The target is a predicted phage head-tail adaptor of the SPP1 family, from Bacillota, possibly one domain of the full protein.

Target sequence: MLKSREEKTKELLTVTDTKIEVWGREEFKNELKETAYRDKSIKTIWAKVIPQTGKLQSQAADTKLSNVSHKILVRYGAGKDITQDMHFKVRGNRFDIKYILNPYYADEWLEIFCEEIIE

The starting design is a 69-residue helical minibinder with no reliably modelled position on the target.

Starting sequence: SEKKMVEIILKIMDVANPPKEEVKAVARELVKEFGVEDEEEGLKLAKELKELGPKAGLERLKEILKKYQ

The two are predicted to dock like this:
């Protein structure tokens, strides 16, 4: 009936081995006293980067508002301060955060749905 | 046991950017459950395991247990 969360967690632990960078925006005042923004590296975390398959992918050009290419799994404690206006860098590629789930509200794992930005 | 090793690795990975009290609890558990000499050595091991990541950290912990067979 249920694949236990323990079994899924054990499997995720053995494959969660990608170190990713968490980046945010830092507000500052430039020399003209204007509010400006710059990217700032916040921390690195251990994650699993999972490509999403199906028609959600990059070829769905007619759905410009929400293109999820990857799901990123992290421990809740490692990711609880991550907000939707942040982004990741994974092996140099930018991943924009679309939304974040806390499965079952259990405070164990976060599923972070992202769009890879390909230049 | 492997279950206990997985559980402590998960606790280590759950500690975000170091709140010292949470790391101390993990260090005390390493002393109690895995025979680490004292809390200072437990802290060093917990930090090492966190830097190794979940897969390599589990392998490192397994090595430590085999050392005293």

All structures and binding outcomes here are computer predictions, not measurements. Each step mutates the working design, the best binder so far. Residues belong to the binder unless labelled as the target's.

## Step 1

Would you expect Ala16Gly/Lys50Phe to help the binder engage the target?

Result: Yes, it is predicted to help, and both mutations are kept. The binder now settles into a pose, with loop residue Gly16 grazing target Thr44 and Trp46, and Phe50, in helix 3, brushing the same tryptophan. An aromatic ring plausibly suits that neighbor, but this step cannot separate the two mutations.

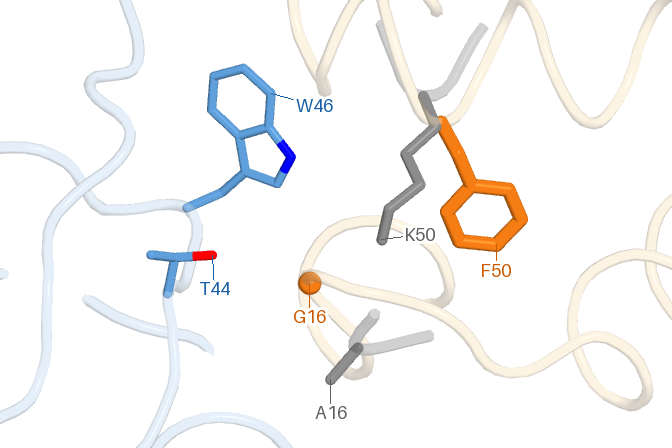
Ala16Gly/Lys50Phe near target Thr44 and Trp46, old binder overlaid on the new pose, with old side chains gray, new ones orange and target residues blue. These views use one predicted model apiece and draw its polar contacts as dashes; the description keeps to bonds found in a majority of the models.

## Step 2

If we make Leu58Ala, do we lose affinity?

Result: Yes, predicted affinity falls. Leu58, in helix 4, has no consistent target contact at this stage, yet alanine leaves the pose uncertain. The larger hydrophobic side chain may support the binder's own fold.

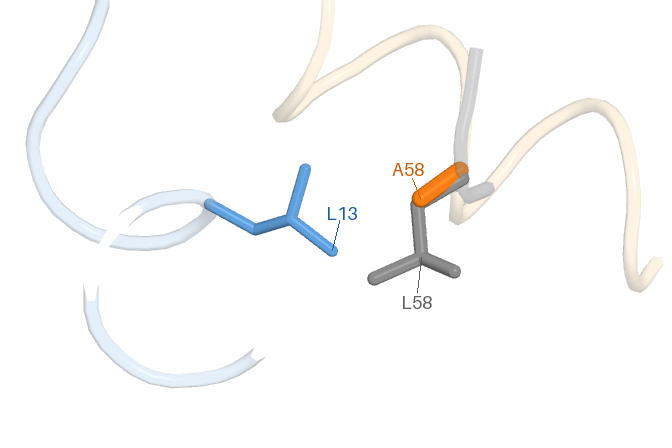
Leu58Ala beside target Leu13.

## Step 3

What would you anticipate from Pro19Met/Lys55Asp?

Result: Improved predicted binding, so both carry forward. Loop position 19 has no lasting contact either way. In helix 4, Lys55 skims target residues 13 to 17, whereas Asp55 grazes only target Leu13. Val6 now rests against target Thr9, and Leu58 against target Leu13. Reversing the charge near target Lys10 may help, though neither mutation is tested alone.

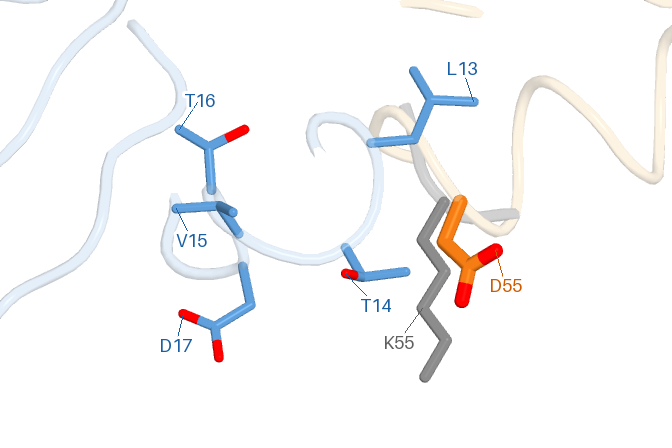
Lys55Asp beside target Leu13 through Asp17.

## Step 4

Is Glu2Lys/Asp14Tyr predicted to strengthen or weaken binding?

Result: To weaken it greatly. In helix 1, Glu2 forms a salt bridge with target Lys10, and Asp14 forms one with target Arg75. The variant removes both negative charges and has no dependable pose. Either loss could be responsible.

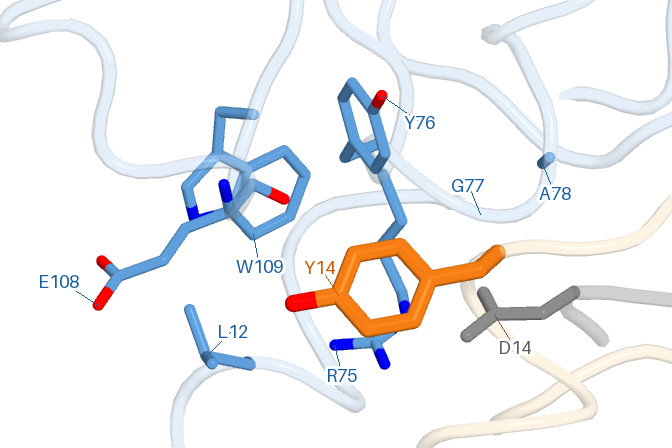
Asp14Tyr near target Arg75 and Gly77, with the variant overlaid on the earlier pose.

## Step 5

Does Pro54Leu loosen the binder's hold?

Result: Yes, the modelled hold is much weaker. Pro54, in helix 4, nestles against target Leu13 and Trp46. Leucine only grazes the former, and Val6 and Leu58 lose their packing too. The compact ring probably fits where a longer side chain cannot.

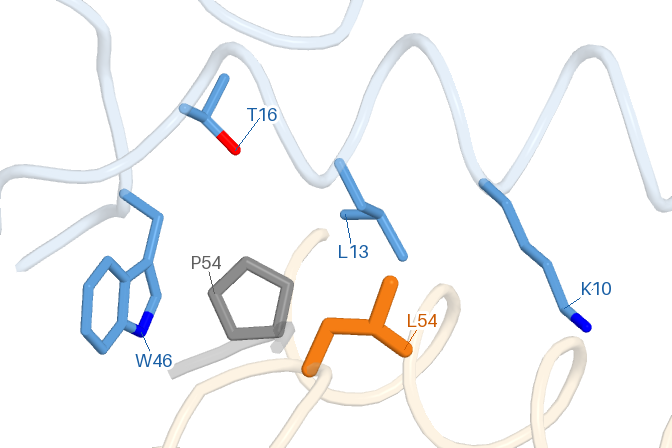
Pro54Leu near target Leu13 and Trp46.

## Step 6

How would Pro18Gly change the interaction?

Result: It is predicted to make little difference and is not adopted. This loop proline lies against target Lys43, which glycine hardly reaches. New contacts, including Asp55 against target Thr14, may offset that loss.

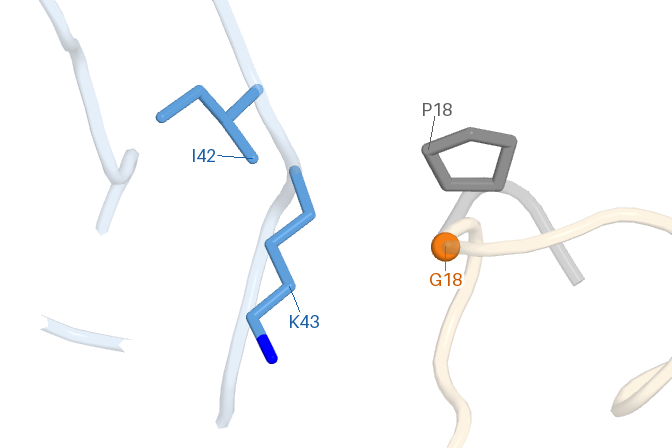
Pro18Gly beside target Ile42 and Lys43.

## Step 7

Would you expect Pro18Gly/Lys47Glu to help engagement?

Result: Yes, it should help according to the prediction, and both are kept. Gly18 again only brushes target Lys43. Since Pro18Gly alone is neutral, Lys47Glu seems to make the difference, although helix 3 position 47 has no regular target contact. Added negative charge might suit this lysine- and arginine-bearing surface from a distance.

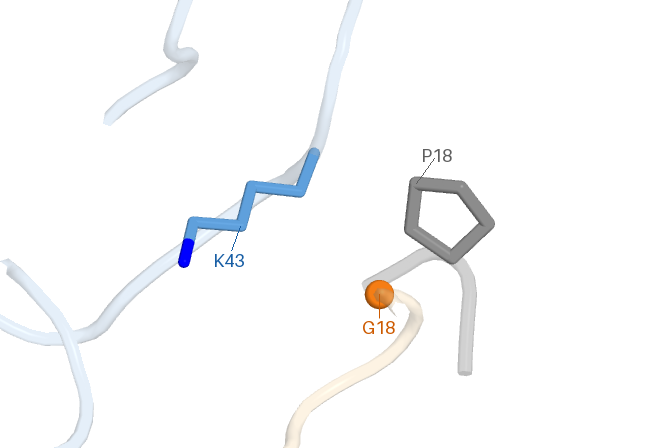
Pro18Gly beside target Lys43, with the old binder overlaid on the new pose.

## Step 8

If we make Asp14Tyr/Pro54Ala, do we lose affinity?

Result: Yes, predicted affinity falls sharply, and no clear pose remains. The pair removes both the salt bridge to target Arg75 and the proline ring against target Leu13 and Trp46, so the blame cannot be divided.

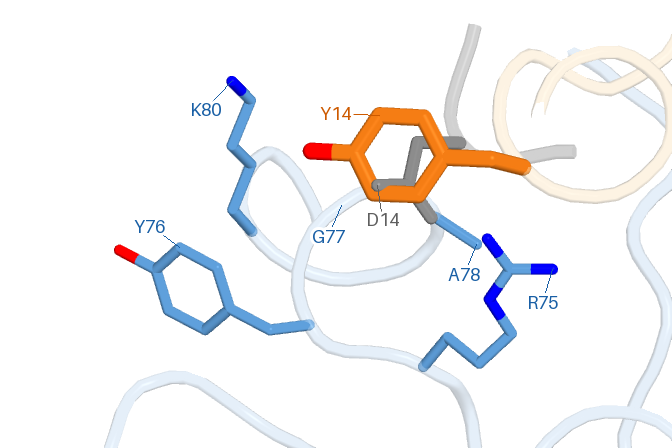
Asp14Tyr near target Arg75, Gly77 and Ala78.

## Step 9

What would you anticipate from Asn17Asp/Gly53Asp?

Result: A steep decline in predicted binding. Both are loop positions: Asn17 lies against target Lys43 and hydrogen-bonds to the backbone of target Thr44, while Gly53 skims target Trp46. With two aspartates, the binder's placement becomes uncertain. Aspartate lacks asparagine's side-chain hydrogen-bond donor, which may contribute.

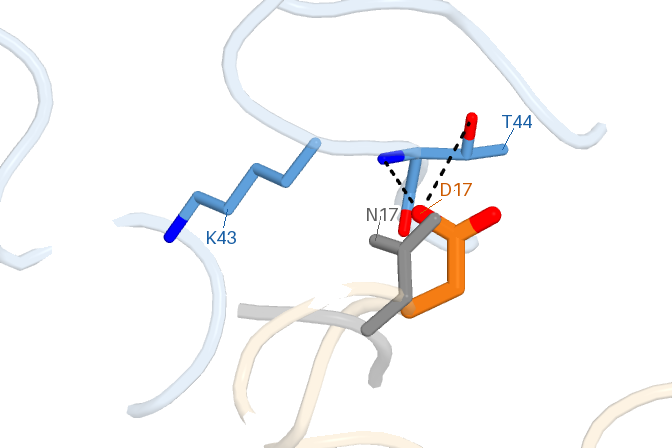
Asn17Asp beside target Lys43 and Thr44.

## Step 10

Is Asp14Ser/Asp55Glu predicted to strengthen or weaken binding?

Result: To weaken it substantially. Ser14 makes a backbone hydrogen bond with target Ala78 but cannot replace the salt bridge to target Arg75. Glu55 still meets target Thr14 but lacks Asp55's salt bridge to target Lys10. Keeping a charge does not guarantee keeping its partner.

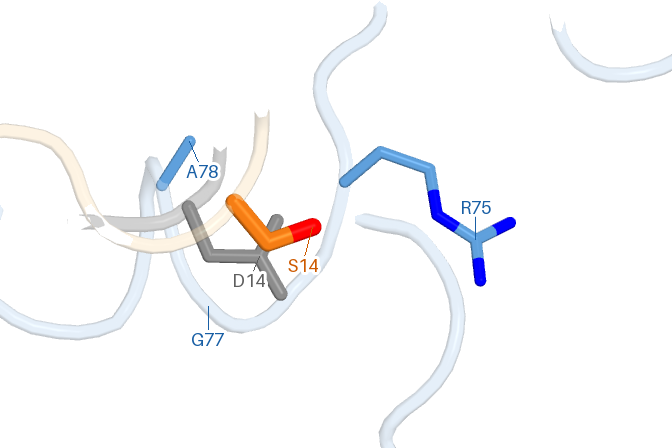
Asp14Ser near target Arg75, Gly77 and Ala78.

## Step 11

Does Leu10Tyr/Phe50Asn reduce the binder's grip?

Result: Yes, the computed grip is greatly reduced, with no settled pose. Leu10, in helix 1, lies against target Arg75. Phe50 covers target Thr44 and Trp46, and hydrogen-bonds to that tryptophan through its backbone. Both replacements add polarity where hydrophobic packing seems useful.

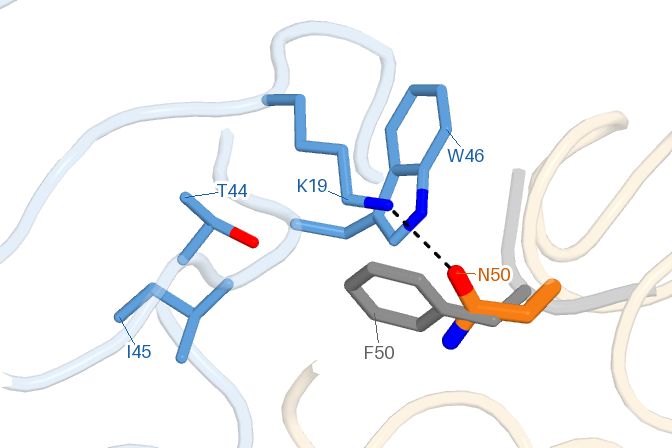
Phe50Asn near target Lys19, Thr44, Ile45 and Trp46.

## Step 12

How would Gly53Asp alone change the interaction?

Result: It is predicted to weaken it severely. Either residue just grazes target Trp46, but Leu10, Asn17 and Asp55 all lose contacts. Glycine may allow a loop shape that aspartate strains. This mutation could by itself account for step 9.

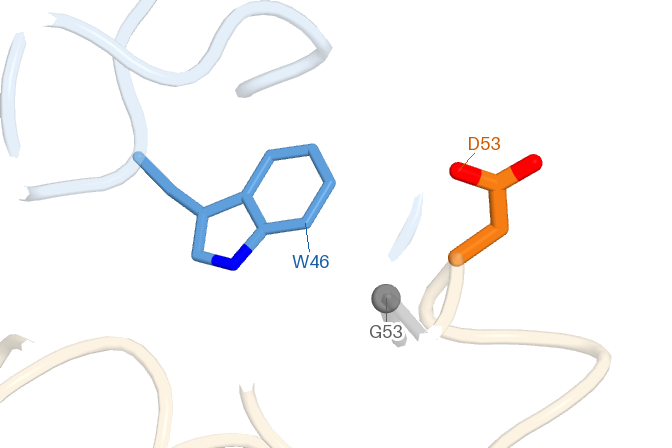
Gly53Asp beside target Trp46, with the old binder overlaid on the new pose.

## Step 13

Would you expect Asp55Asn/Leu58Ile to help engagement?

Result: No, it is predicted to hinder it. Ile58 preserves the packing with target Leu13. Asn55 gains a hydrogen bond to that leucine's backbone but gives up the salt bridge to target Lys10. The lost charge pair is a plausible cause, though isoleucine may also contribute.

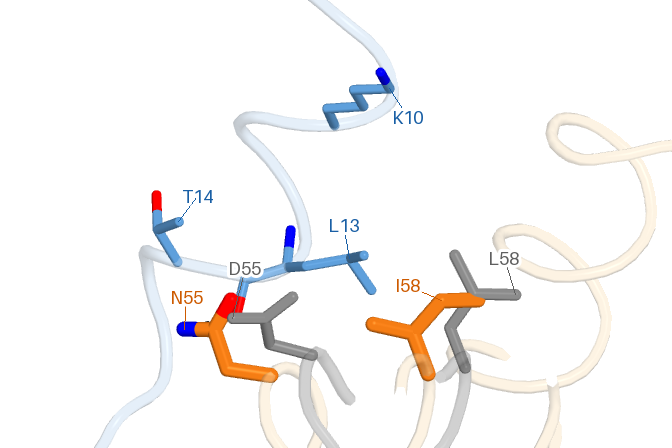
Asp55Asn/Leu58Ile near target Lys10, Leu13 and Thr14.

## Step 14

If we make Phe50Ala, do we lose affinity?

Result: Yes, predicted affinity drops steeply, and the pose becomes unreliable. A methyl group cannot cover target Thr44 and Trp46 as the ring does. This single mutation suggests that Phe50 anchors the interface.

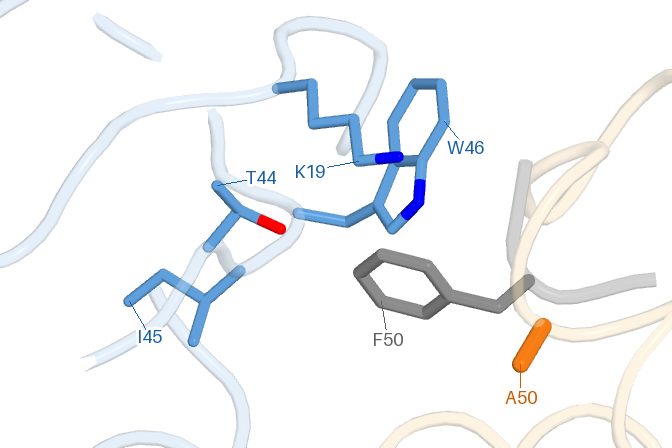
Phe50Ala near target Lys19, Thr44, Ile45 and Trp46.

## Step 15

What would you anticipate from Leu58Ser?

Result: A decline in predicted binding. Serine loses leucine's contact with target Leu13, and Pro54 slips off that residue too. As with alanine, a small side chain probably leaves helix 4 less well supported.

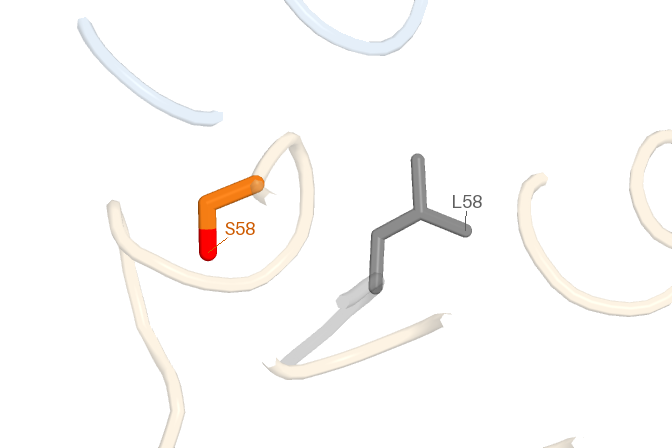
Leu58Ser, with the old binder overlaid on the new pose.

## Step 16

Is Leu10Tyr/Glu51Gln predicted to strengthen or weaken binding?

Result: To weaken it greatly. Tyr10 keeps contact with target Arg75 and adds target Thr9 and Leu13. Meanwhile, in helix 3, Glu51's salt bridge to target Lys19 becomes a hydrogen bond from Gln51. The lost charge or the bulkier ring may outweigh the extra contacts.

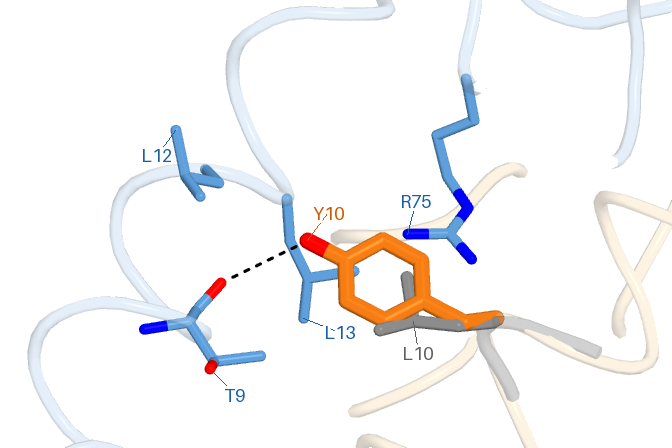
Leu10Tyr near target Thr9, Leu12, Leu13 and Arg75.

## Step 17

Does Asp14Glu loosen the binder's hold?

Result: Yes, the modelled hold is far weaker, even though glutamate retains the salt bridge to target Arg75 and the contact with target Gly77. Leu10 comes away from that arginine, and Asp55 from target Thr14. The extra methylene may nudge the binder out of position, suggesting that length matters as well as charge.

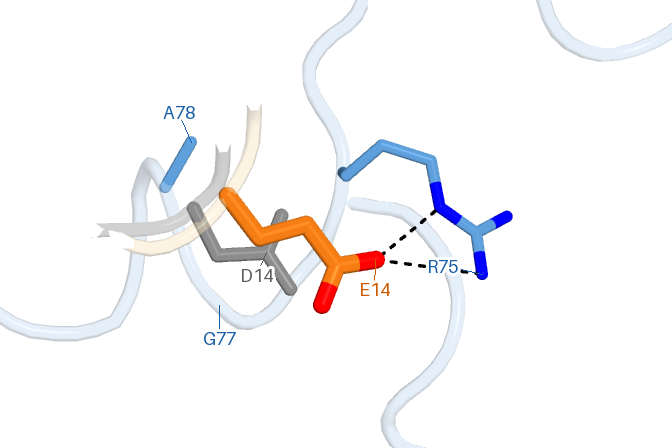
Asp14Glu near target Arg75, Gly77 and Ala78.

## Step 18

How would Val23Leu change the interaction?

Result: It is predicted to strengthen it, and it joins the working design. Neither residue at this helix 2 position consistently reaches the target. Elsewhere, Met19 gains packing with target Lys43 and Asp55 with target Leu13, while Asn17 now bonds to target Thr44 backbone to backbone. Leucine may act indirectly by adjusting the binder's internal packing.

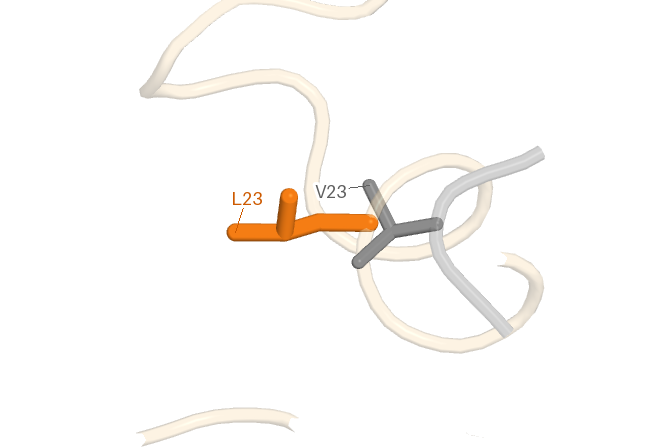
Val23Leu, with no target residue close enough to draw.

## Step 19

Would you expect Leu10Glu/Asp14Asn to help engagement?

Result: No, it is predicted to hinder it badly. Glu10 takes over the salt bridge to target Arg75, while Asn14 hydrogen-bonds to the backbone of target Gly77 and Ala78. Asp55, however, loses target Lys10 and Leu13. Relocating the charge seems a poor substitute for the earlier arrangement.

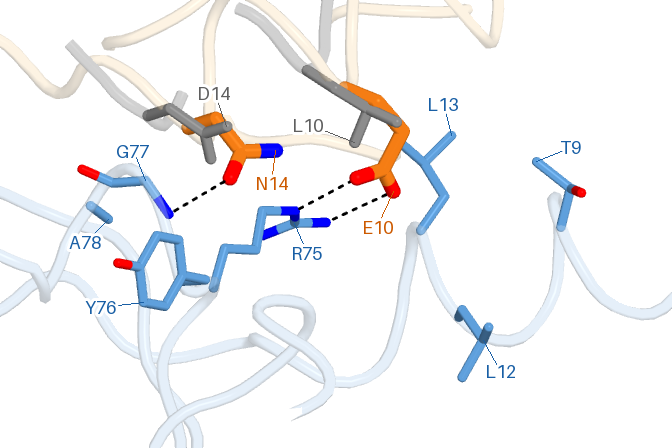
Leu10Glu/Asp14Asn near target Leu13, Arg75, Gly77 and Ala78.

## What the target wants

The best design is that of step 18, carrying Ala16Gly/Pro18Gly/Pro19Met/Val23Leu/Lys47Glu/Lys50Phe/Lys55Asp. Its predicted binding is far better than the start's, with a confidently modelled interface.

Final sequence: SEKKMVEIILKIMDVGNGMKEELKAVARELVKEFGVEDEEEGLKLAEELFELGPDAGLERLKEILKKYQ

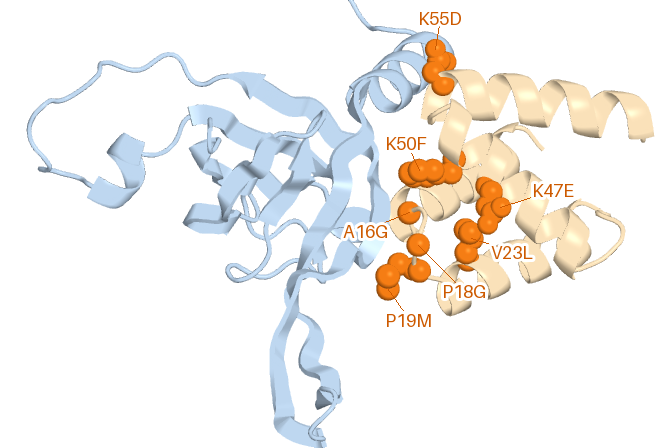
The final complex, with the target pale blue, the binder pale orange and side chains that differ from the start as orange spheres.

The predictions favor hydrophobic cover for target Leu13 and Trp46. Aromatic Phe50 lies across target Thr44, Ile45 and Trp46, compact Pro54 spans the leucine and tryptophan, Leu10 and Leu58 meet the leucine, and Met13 meets the tryptophan. Val6 and Met19 add packing against target Thr9 and Lys43, and Asn17 pairs with the backbone of target Thr44.

Around this patch, they favor acidic side chains facing basic ones: Asp14 with target Arg75, Glu51 with target Lys19, and Asp55 with target Lys10. The evidence is most direct for Asp14, as the other two are changed only alongside a second mutation.

The predictions argue against shrinking Phe50 or Leu58, enlarging Pro54, putting aspartate at Gly53, or lengthening Asp14. Extra contacts alone are a poor guide, while positions off the interface, such as 23 and 47, are worth exploring.